Engineer: Which surface of the target does this nanobody cover? The target is PqqD, the peptide chaperone of pyrroloquinoline quinone biosynthesis, from Alphaproteobacteria.

Target sequence: MRAAALRNPGSRRPRGSGDDAVSQPRLAPGVRLSFDQRRQSWILQAPERVVLLDAIGADVLKHVDGKTATAAIVASLAEEYDASADEIAGDIADLIADLAERGLLVVR

Starting nanobody: EVQLVESGGGLVQPGGSLRLSCAASGFTFRFSIMSWVRQAPGKGLEWIGRILGDGSTSYNPSLKSLVTISRDNSKNTLYLQMNSLRAEDTATYYCAKSLSAGILGDDPLDGLDYWGQGTTVTVSS

Structure prediction before any mutation:
């Protein structure tokens, strides 16, 4: 069975919570952001795995310090990318939620 | 809601060319990591390649000479150009989106959580 061919197009969308705008995400214990010289890319290193990041992922995670609210992270990145906060807020929240679901971020 | 709609499939003669399109909505397309994947009749999924928001691409080495992936961020559209097509290129072609912006997987098929319905390409004389 080809599971992808049997799904409705775009039937699932991960979502950050609307209430997460004030949350202050931080890296989970044992997880660190580092630059991998061999791959020439940023990685999120966890005890039993490595998650590769592109430039967007790395930039989001550089702002994740447990003290900066998600809305403030969105505002900083909107200015950096010359984008509106409305345009990017959903994608940043989805990334944070995805990483939290994987146990790589803690969101308070 | 994420939506991905492929188009442009059809019948093409061997040696021919075809450009497939994928119309995207429900997310910030220019930040997205997008892939093309195909499945020949009776075969498993074969990853073709991916394109990052900045336009940089990676390809399945066995298909690299056949295909070019591009995107038009102003139109929220992903493209697959195929040239010098052969009968073995007959397949259903899917566009797929990584779950989140910013995360690259080690397995090129892993982490592709949103898929279109596909468009069928038939290469036959």

Analyst: It covers helices bearing acidic and hydrophobic side chains, plus the edge of a neighboring strand, mainly using its CDR1 and CDR3 loops. Numbering is sequential along each chain, with no antibody scheme. The structures and outcomes are all computed, with no measurements behind them.

Engineer: Binder Leu99, in CDR3, rests against target Asp98. Would Leu99Arg be a gain or a loss for binding?

Analyst: A predicted gain, making this mutant the current lead. Arg99 keeps that contact and adds a salt bridge to target Glu101, while binder Ile103 now also meets target Asp98. A positive charge probably suits this acidic stretch of helix.

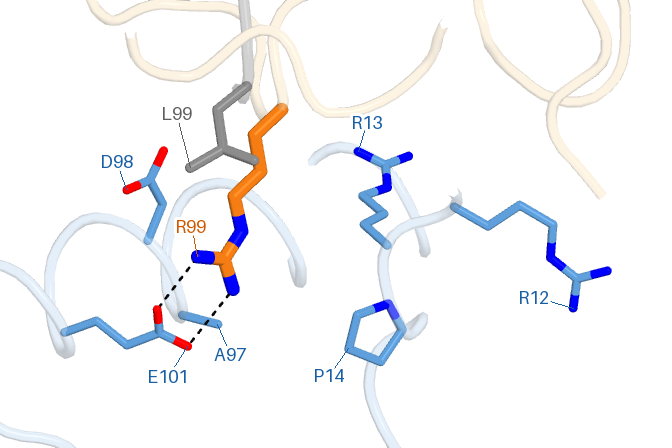
Leu99Arg, with the old side chain gray, the new one orange and target residues, including Asp98 and Glu101, blue. Throughout, dashed lines are the polar contacts of just the one model drawn; some don't hold up in repeat predictions, and the text doesn't count them.

Engineer: In the binder's CDR3, Lys97 has no lasting target contact, and Tyr114 grazes target Ser11 and Arg12. Does Lys97Gln/Tyr114Trp raise, lower or preserve binding?

Analyst: It lowers predicted binding, so neither mutation is kept. Trp114 lies against target Arg12 and Gln97 remains unengaged, but the binder shifts, bringing its Arg99 near target Arg102. That repulsion may contribute, though neither mutation can be singled out.

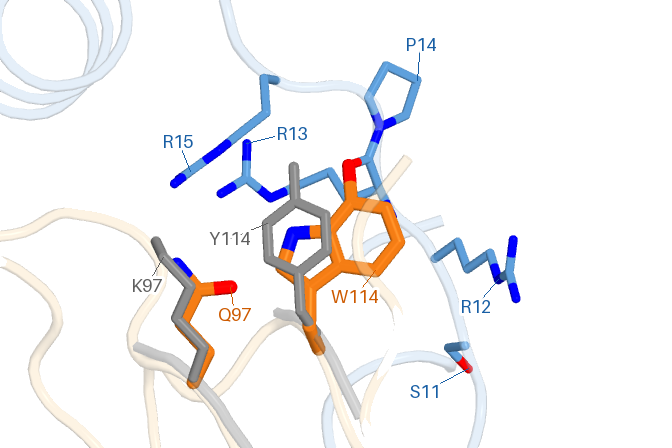
Lys97Gln/Tyr114Trp, with target Ser11, Arg12 and Arg13.

Engineer: Binder Arg99 touches target Asp98 and pairs with Glu101. Is the interaction likely to be reinforced by Arg99Asn?

Analyst: No, it is predicted to be severely undermined, and arginine stays. Asn99 hydrogen-bonds to target Asp98, but the salt bridge goes, the binder moves, and its Ile103 loses contact with that aspartate. A short, neutral amide apparently cannot replace a long, positive side chain.

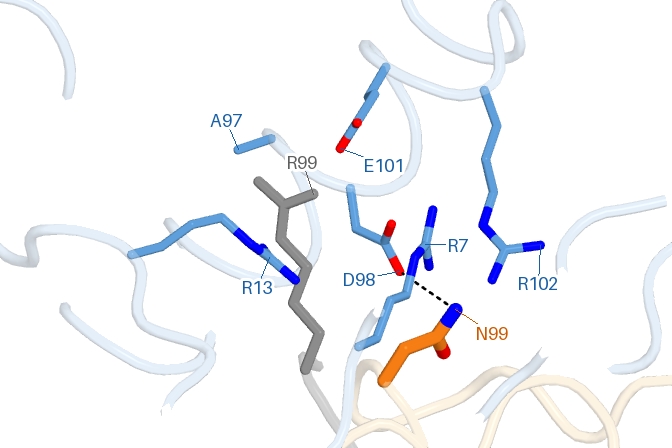
Arg99Asn, with target Asp98, Glu101 and Arg102.

Engineer: Binder Leu109, in CDR3, has no regular partner on the target. Would Leu109Ile compromise the hold?

Analyst: Unlikely; the modelled hold stays about the same, and the current lead keeps leucine. Ile109 finds no partner either, which probably explains the indifference.

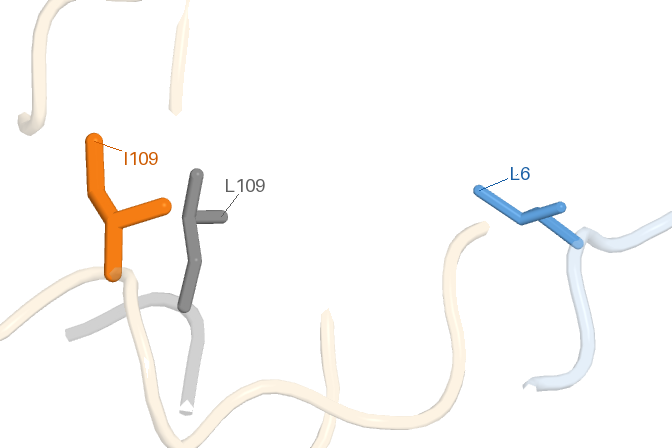
Leu109Ile, with target Leu6.

Engineer: Arg99Asn/Asp113Glu replaces the binder's partner for target Asp98 and Glu101, along with a CDR3 aspartate that brushes target Arg7 and Ser11. Gain or loss?

Analyst: A large predicted loss, so the pair is dropped. No reliable binding arrangement emerges, leaving no contacts to interpret. Arg99Asn alone is already very costly, so the effect of Asp113Glu is unclear.

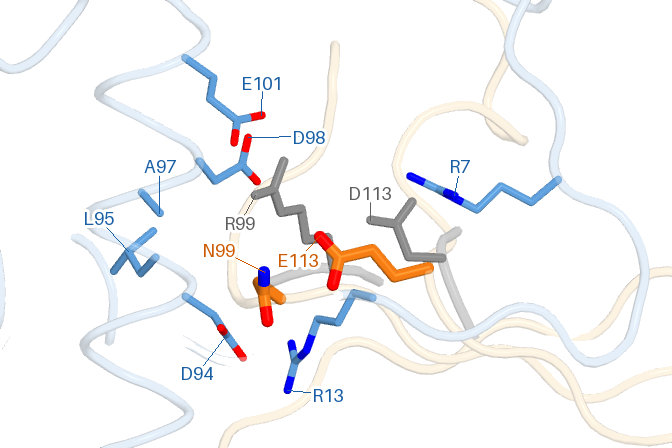
Arg99Asn/Asp113Glu laid onto the earlier pose, with target Arg7, Asp98 and Glu101.

Engineer: Binder Leu104, in CDR3, forms a backbone hydrogen bond with target Leu52 and nestles against target Leu52 and Leu53. Tell me whether Leu104Ile raises, lowers or preserves binding.

Analyst: It raises predicted binding and joins Arg99 in the current lead. Ile104 retains those contacts and also reaches target Asp54. Isoleucine branches close to the backbone and favors extended conformations, which may suit pairing along a strand edge.

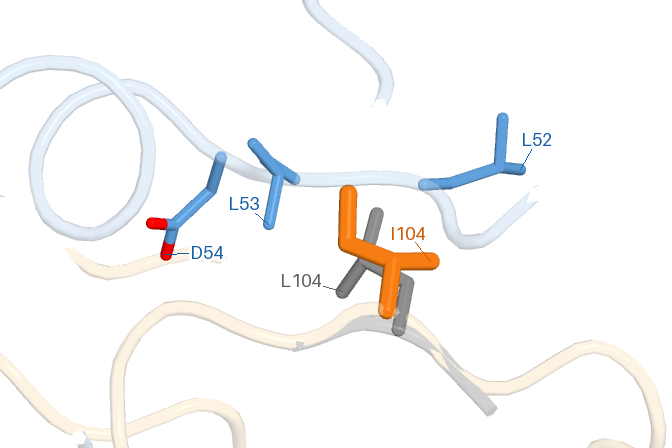
Leu104Ile, with target Leu52, Leu53 and Asp54.

Engineer: Binder Tyr114 now only skims target Arg7. Is Tyr114Gln likely to reinforce the interaction?

Analyst: No, the prediction leaves it about as it is, and the current lead stands. Gln114 makes no persistent contact, suggesting that the aromatic ring contributes little.

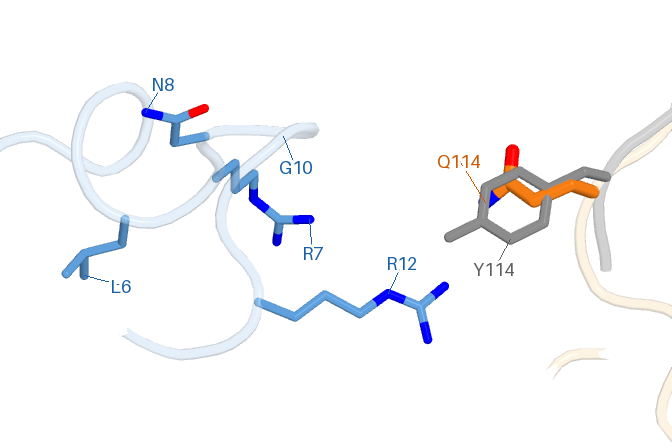
Tyr114Gln, with target Leu6, Arg7 and Asn8.

Engineer: Binder Gly102, in CDR3, hydrogen-bonds backbone to backbone with target Asp54. Would Gly102Gln compromise the hold?

Analyst: Yes, severely in the prediction, so glycine stays. The backbone bond switches to target Leu52 as the binder shifts. New contacts form with target Ala55 and Leu52, but binder Thr28, Phe31 and Arg99 lose their links to target Glu87, Ile88 and Glu101, respectively. The original arrangement probably has little room for a side chain here.

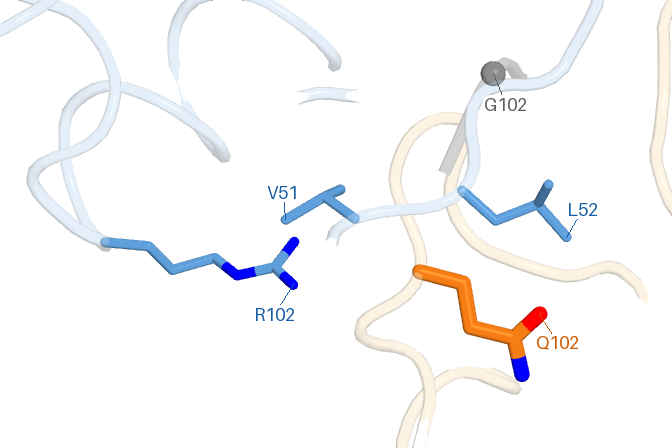
Gly102Gln, with the old binder laid onto the new pose beside target Val51, Leu52 and Arg102.

Engineer: Binder Phe31, in CDR1, contacts target Ile56, Tyr81, Ile88 and Asp91. Would Phe31Leu/Arg99Asn/Gly102Asn, which also changes the partners of target Glu101 and Asp54, be a gain or a loss?

Analyst: A large computed loss, and nothing carries forward. Leu31 retains only target Ile56 and Tyr81, Asn99 hydrogen-bonds to target Asp98, and Asn102 pairs with the backbone of target Leu52. The binder shifts, and its Ser100 leaves target Asp98 for Asp54. The slip resembles that with Gln102, again suggesting a need for glycine, but the blame cannot be apportioned.

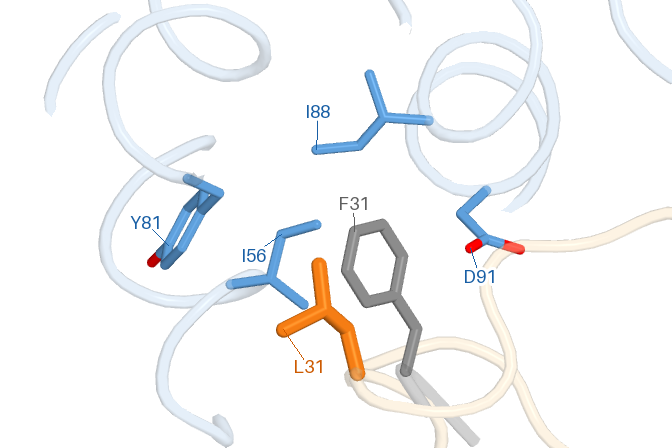
Phe31Leu, with target Ile56, Tyr81, Ile88 and Asp91.

Engineer: The binder's own Leu52, in CDR2, lightly touches target Asp54, as its Tyr114 does target Arg7. Does Leu52Asp/Tyr114Gln raise, lower or preserve binding?

Analyst: It raises predicted binding, and both mutations enter the current lead. Gln114 has no stable contact and is neutral alone, pointing to Asp52. That aspartate sits against target Asp54, where like charges should repel, so its own contact hardly explains the gain.

Neighbors may compensate: binder Ile33 meets target Asp54, the backbone of binder Gly53 hydrogen-bonds to it, and binder Gly105 pairs with the backbone of target Leu52. A few contacts go, including binder Thr28's hydrogen bond to target Asp91.

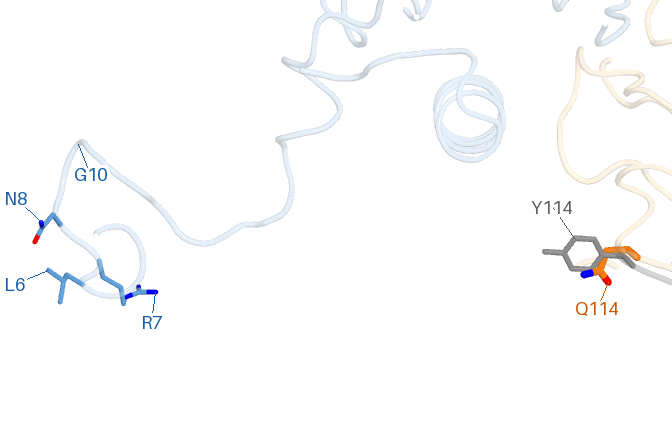
Tyr114Gln, with target Leu6, Arg7, Asn8 and Gly10.

Engineer: In CDR3, binder Ile103 lies against target Leu95, Asp98 and Leu99, while binder Ile104 and Gly105 bond to the backbone of target Leu52. Is Ile103Asn/Ile104Leu/Gly105Tyr likely to reinforce the interaction?

Analyst: No, it is expected to undermine it greatly and is set aside. In a shifted pose, Asn103 hydrogen-bonds to target Arg102, Leu104 pairs with target Val50, and Tyr105 has no settled contact. Lost hydrophobic packing and displaced strand pairing are both plausible causes.

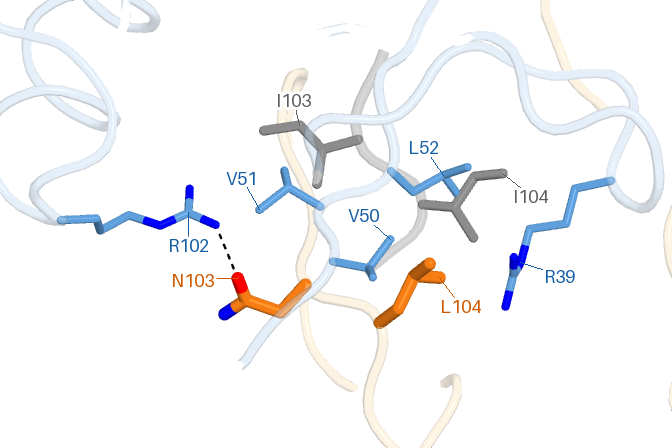
Ile103Asn/Ile104Leu, with the old binder laid onto the new pose beside target Val50, Leu52 and Arg102.

Engineer: Binder Arg99 now forms salt bridges with target Asp98 and Glu101, and binder Ile103 still covers target Leu95 and Leu99. Would Arg99Tyr/Ile103Val compromise the hold?

Analyst: Yes, the predicted hold is far weaker, so the current lead stays. This mutant cannot be placed with confidence. Removing the charge while shrinking a hydrophobic side chain could weaken two anchors at once, but that is conjecture.

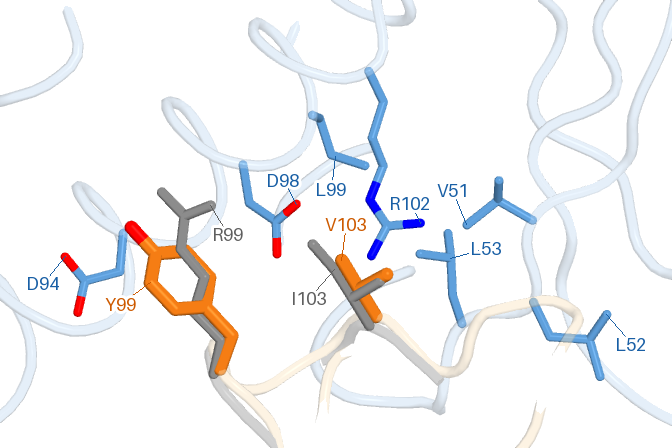
Arg99Tyr/Ile103Val laid onto the earlier pose, with target Asp98, Leu99 and Arg102.

Engineer: Arg99Lys/Ile103Leu/Asp110Gly changes those same two binder residues, plus a CDR3 aspartate that forms a salt bridge with target Arg102. Gain or loss?

Analyst: A predicted gain, and all three join the current lead. Lys99 touches target Asp98 and pairs with Glu101, though it lies near the target's positive Arg13. Leu103 keeps isoleucine's contacts and adds target Arg102, while Gly110 gives up the salt bridge. Binder Arg30 also gains a hydrogen bond to the backbone of target Asp82, and binder Ser100 regains target Leu95. Better packing with the charge at 99 retained may explain it, but no single mutation can take the credit.

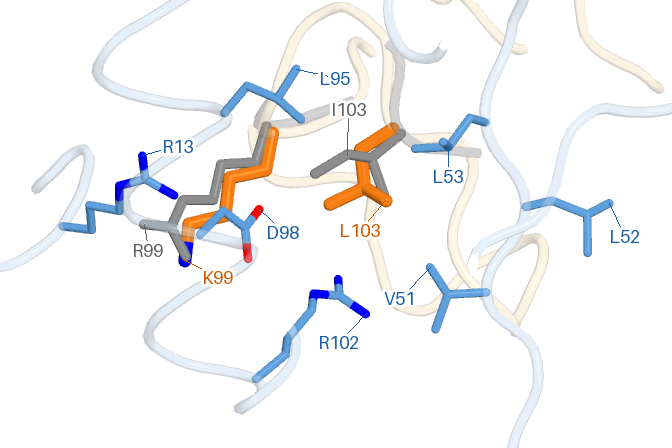
Arg99Lys/Ile103Leu, with the old binder laid onto the new pose beside target Arg13, Leu95, Asp98 and Arg102.

Engineer: Binder Thr28, in CDR1, hydrogen-bonds to the backbone of target Glu87. Does Thr28Ser raise, lower or preserve binding?

Analyst: It roughly preserves predicted binding, and threonine is retained. Ser28 bonds to target Asp91 instead, while binder Arg30 loses its bond to target Asp82. Either small hydroxyl side chain seems able to find a partner here.

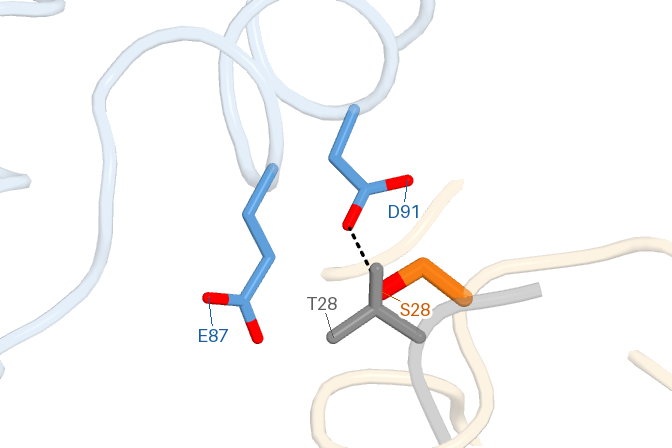
Thr28Ser, with target Glu87 and Asp91.

Engineer: Binder Asp52 adjoins target Asp54. In CDR3, Ser100 touches target Leu95 and hydrogen-bonds to Asp98, and Ala101 rests on target Asp91. Is Asp52Tyr/Ser100Lys/Ala101Trp likely to reinforce the interaction?

Analyst: No, the modelled interaction is badly undermined, and the mutant is discarded. There is no trustworthy pose to inspect. Large side chains may not fit where serine and alanine lie against the helix, but the tyrosine could also be responsible.

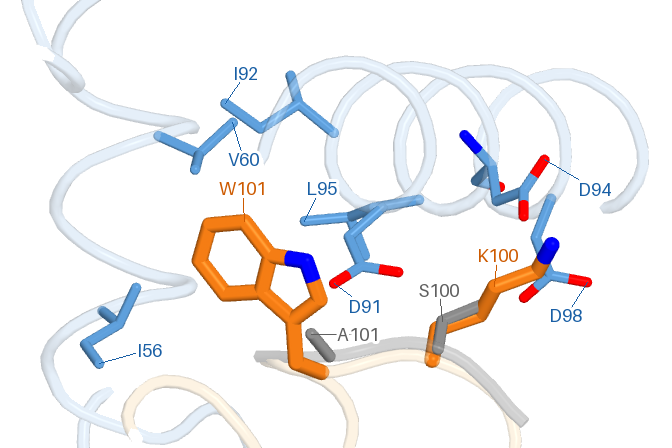
Ser100Lys/Ala101Trp, with target Asp91, Leu95 and Asp98.

Engineer: Would Asp52Ile/Asp106Lys compromise the hold? Binder Asp52 contacts target Asp54, and binder Asp106, in CDR3, just reaches target Val50 and Arg102.

Analyst: Yes, the computed hold is much weaker, so both aspartates stay. The binder's placement is too uncertain for contacts to explain why. Lysine might repel target Arg102, or isoleucine might disturb the arrangement around target Asp54.

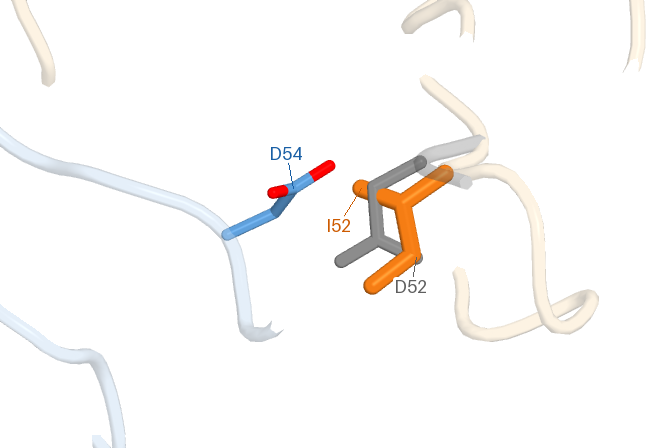
Asp52Ile laid onto the earlier pose, with target Asp54.

Engineer: Binder Gly105 shares a backbone hydrogen bond with target Leu52. Would Gly105Pro be a gain or a loss?

Analyst: A large predicted loss, and glycine is kept. Pro105 presses against target Arg39, Val50 and Leu52, but the backbone bond disappears. The binder shifts, gaining bonds to target Asp91 and Asp98 while losing target Asp82 and Ala83. Proline lacks an amide hydrogen and restricts the backbone, so it probably disrupts the strand pairing.

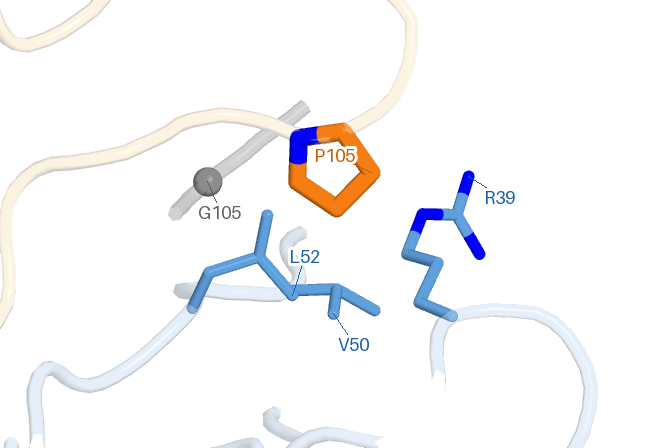
Gly105Pro, with the old binder laid onto the new pose beside target Arg39, Val50 and Leu52.

Engineer: Which design comes out best overall?

Analyst: The one carrying Leu52Asp/Leu99Lys/Ile103Leu/Leu104Ile/Asp110Gly/Tyr114Gln. It is predicted to bind far better than the starting nanobody, with a confidently modelled interface.

Final sequence: EVQLVESGGGLVQPGGSLRLSCAASGFTFRFSIMSWVRQAPGKGLEWIGRIDGDGSTSYNPSLKSLVTISRDNSKNTLYLQMNSLRAEDTATYYCAKSKSAGLIGDDPLGGLDQWGQGTTVTVSS

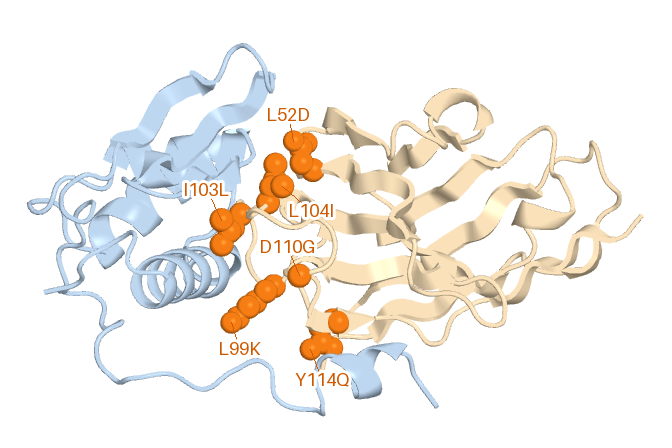
The whole final complex, with the target pale blue, the binder pale orange and side chains that differ from the start as orange spheres.

Engineer: What does this target want from a binder, then?

Analyst: The predictions favor a CDR3 that engages both the acidic helix and the strand edge. That means a long, positive side chain at binder position 99, facing target Asp98 and Glu101, and leucine or isoleucine at 103, against target Leu95 and Leu99. Binder Gly102, Ile104 and Gly105 supply the backbone pairing with target Leu52 and Asp54. Small residues at binder 100 and 101 also appear suitable, on less direct evidence.

In the binder's CDR1, Phe31 covers target Tyr81 and Ile88, Arg30 pairs with target Glu87, and position 28 accepts threonine or serine. In CDR2, aspartate is favored at 52 despite the nearby negative charge. Binder positions 109 and 114 seem to carry little of the interface.

The predictions argue against removing the charge at binder 99 or replacing the glycines at 102 and 105, and more tentatively against a polar residue at 103 or bulk at 100 and 101. They also show that new contacts may not repay a slip in the backbone pairing.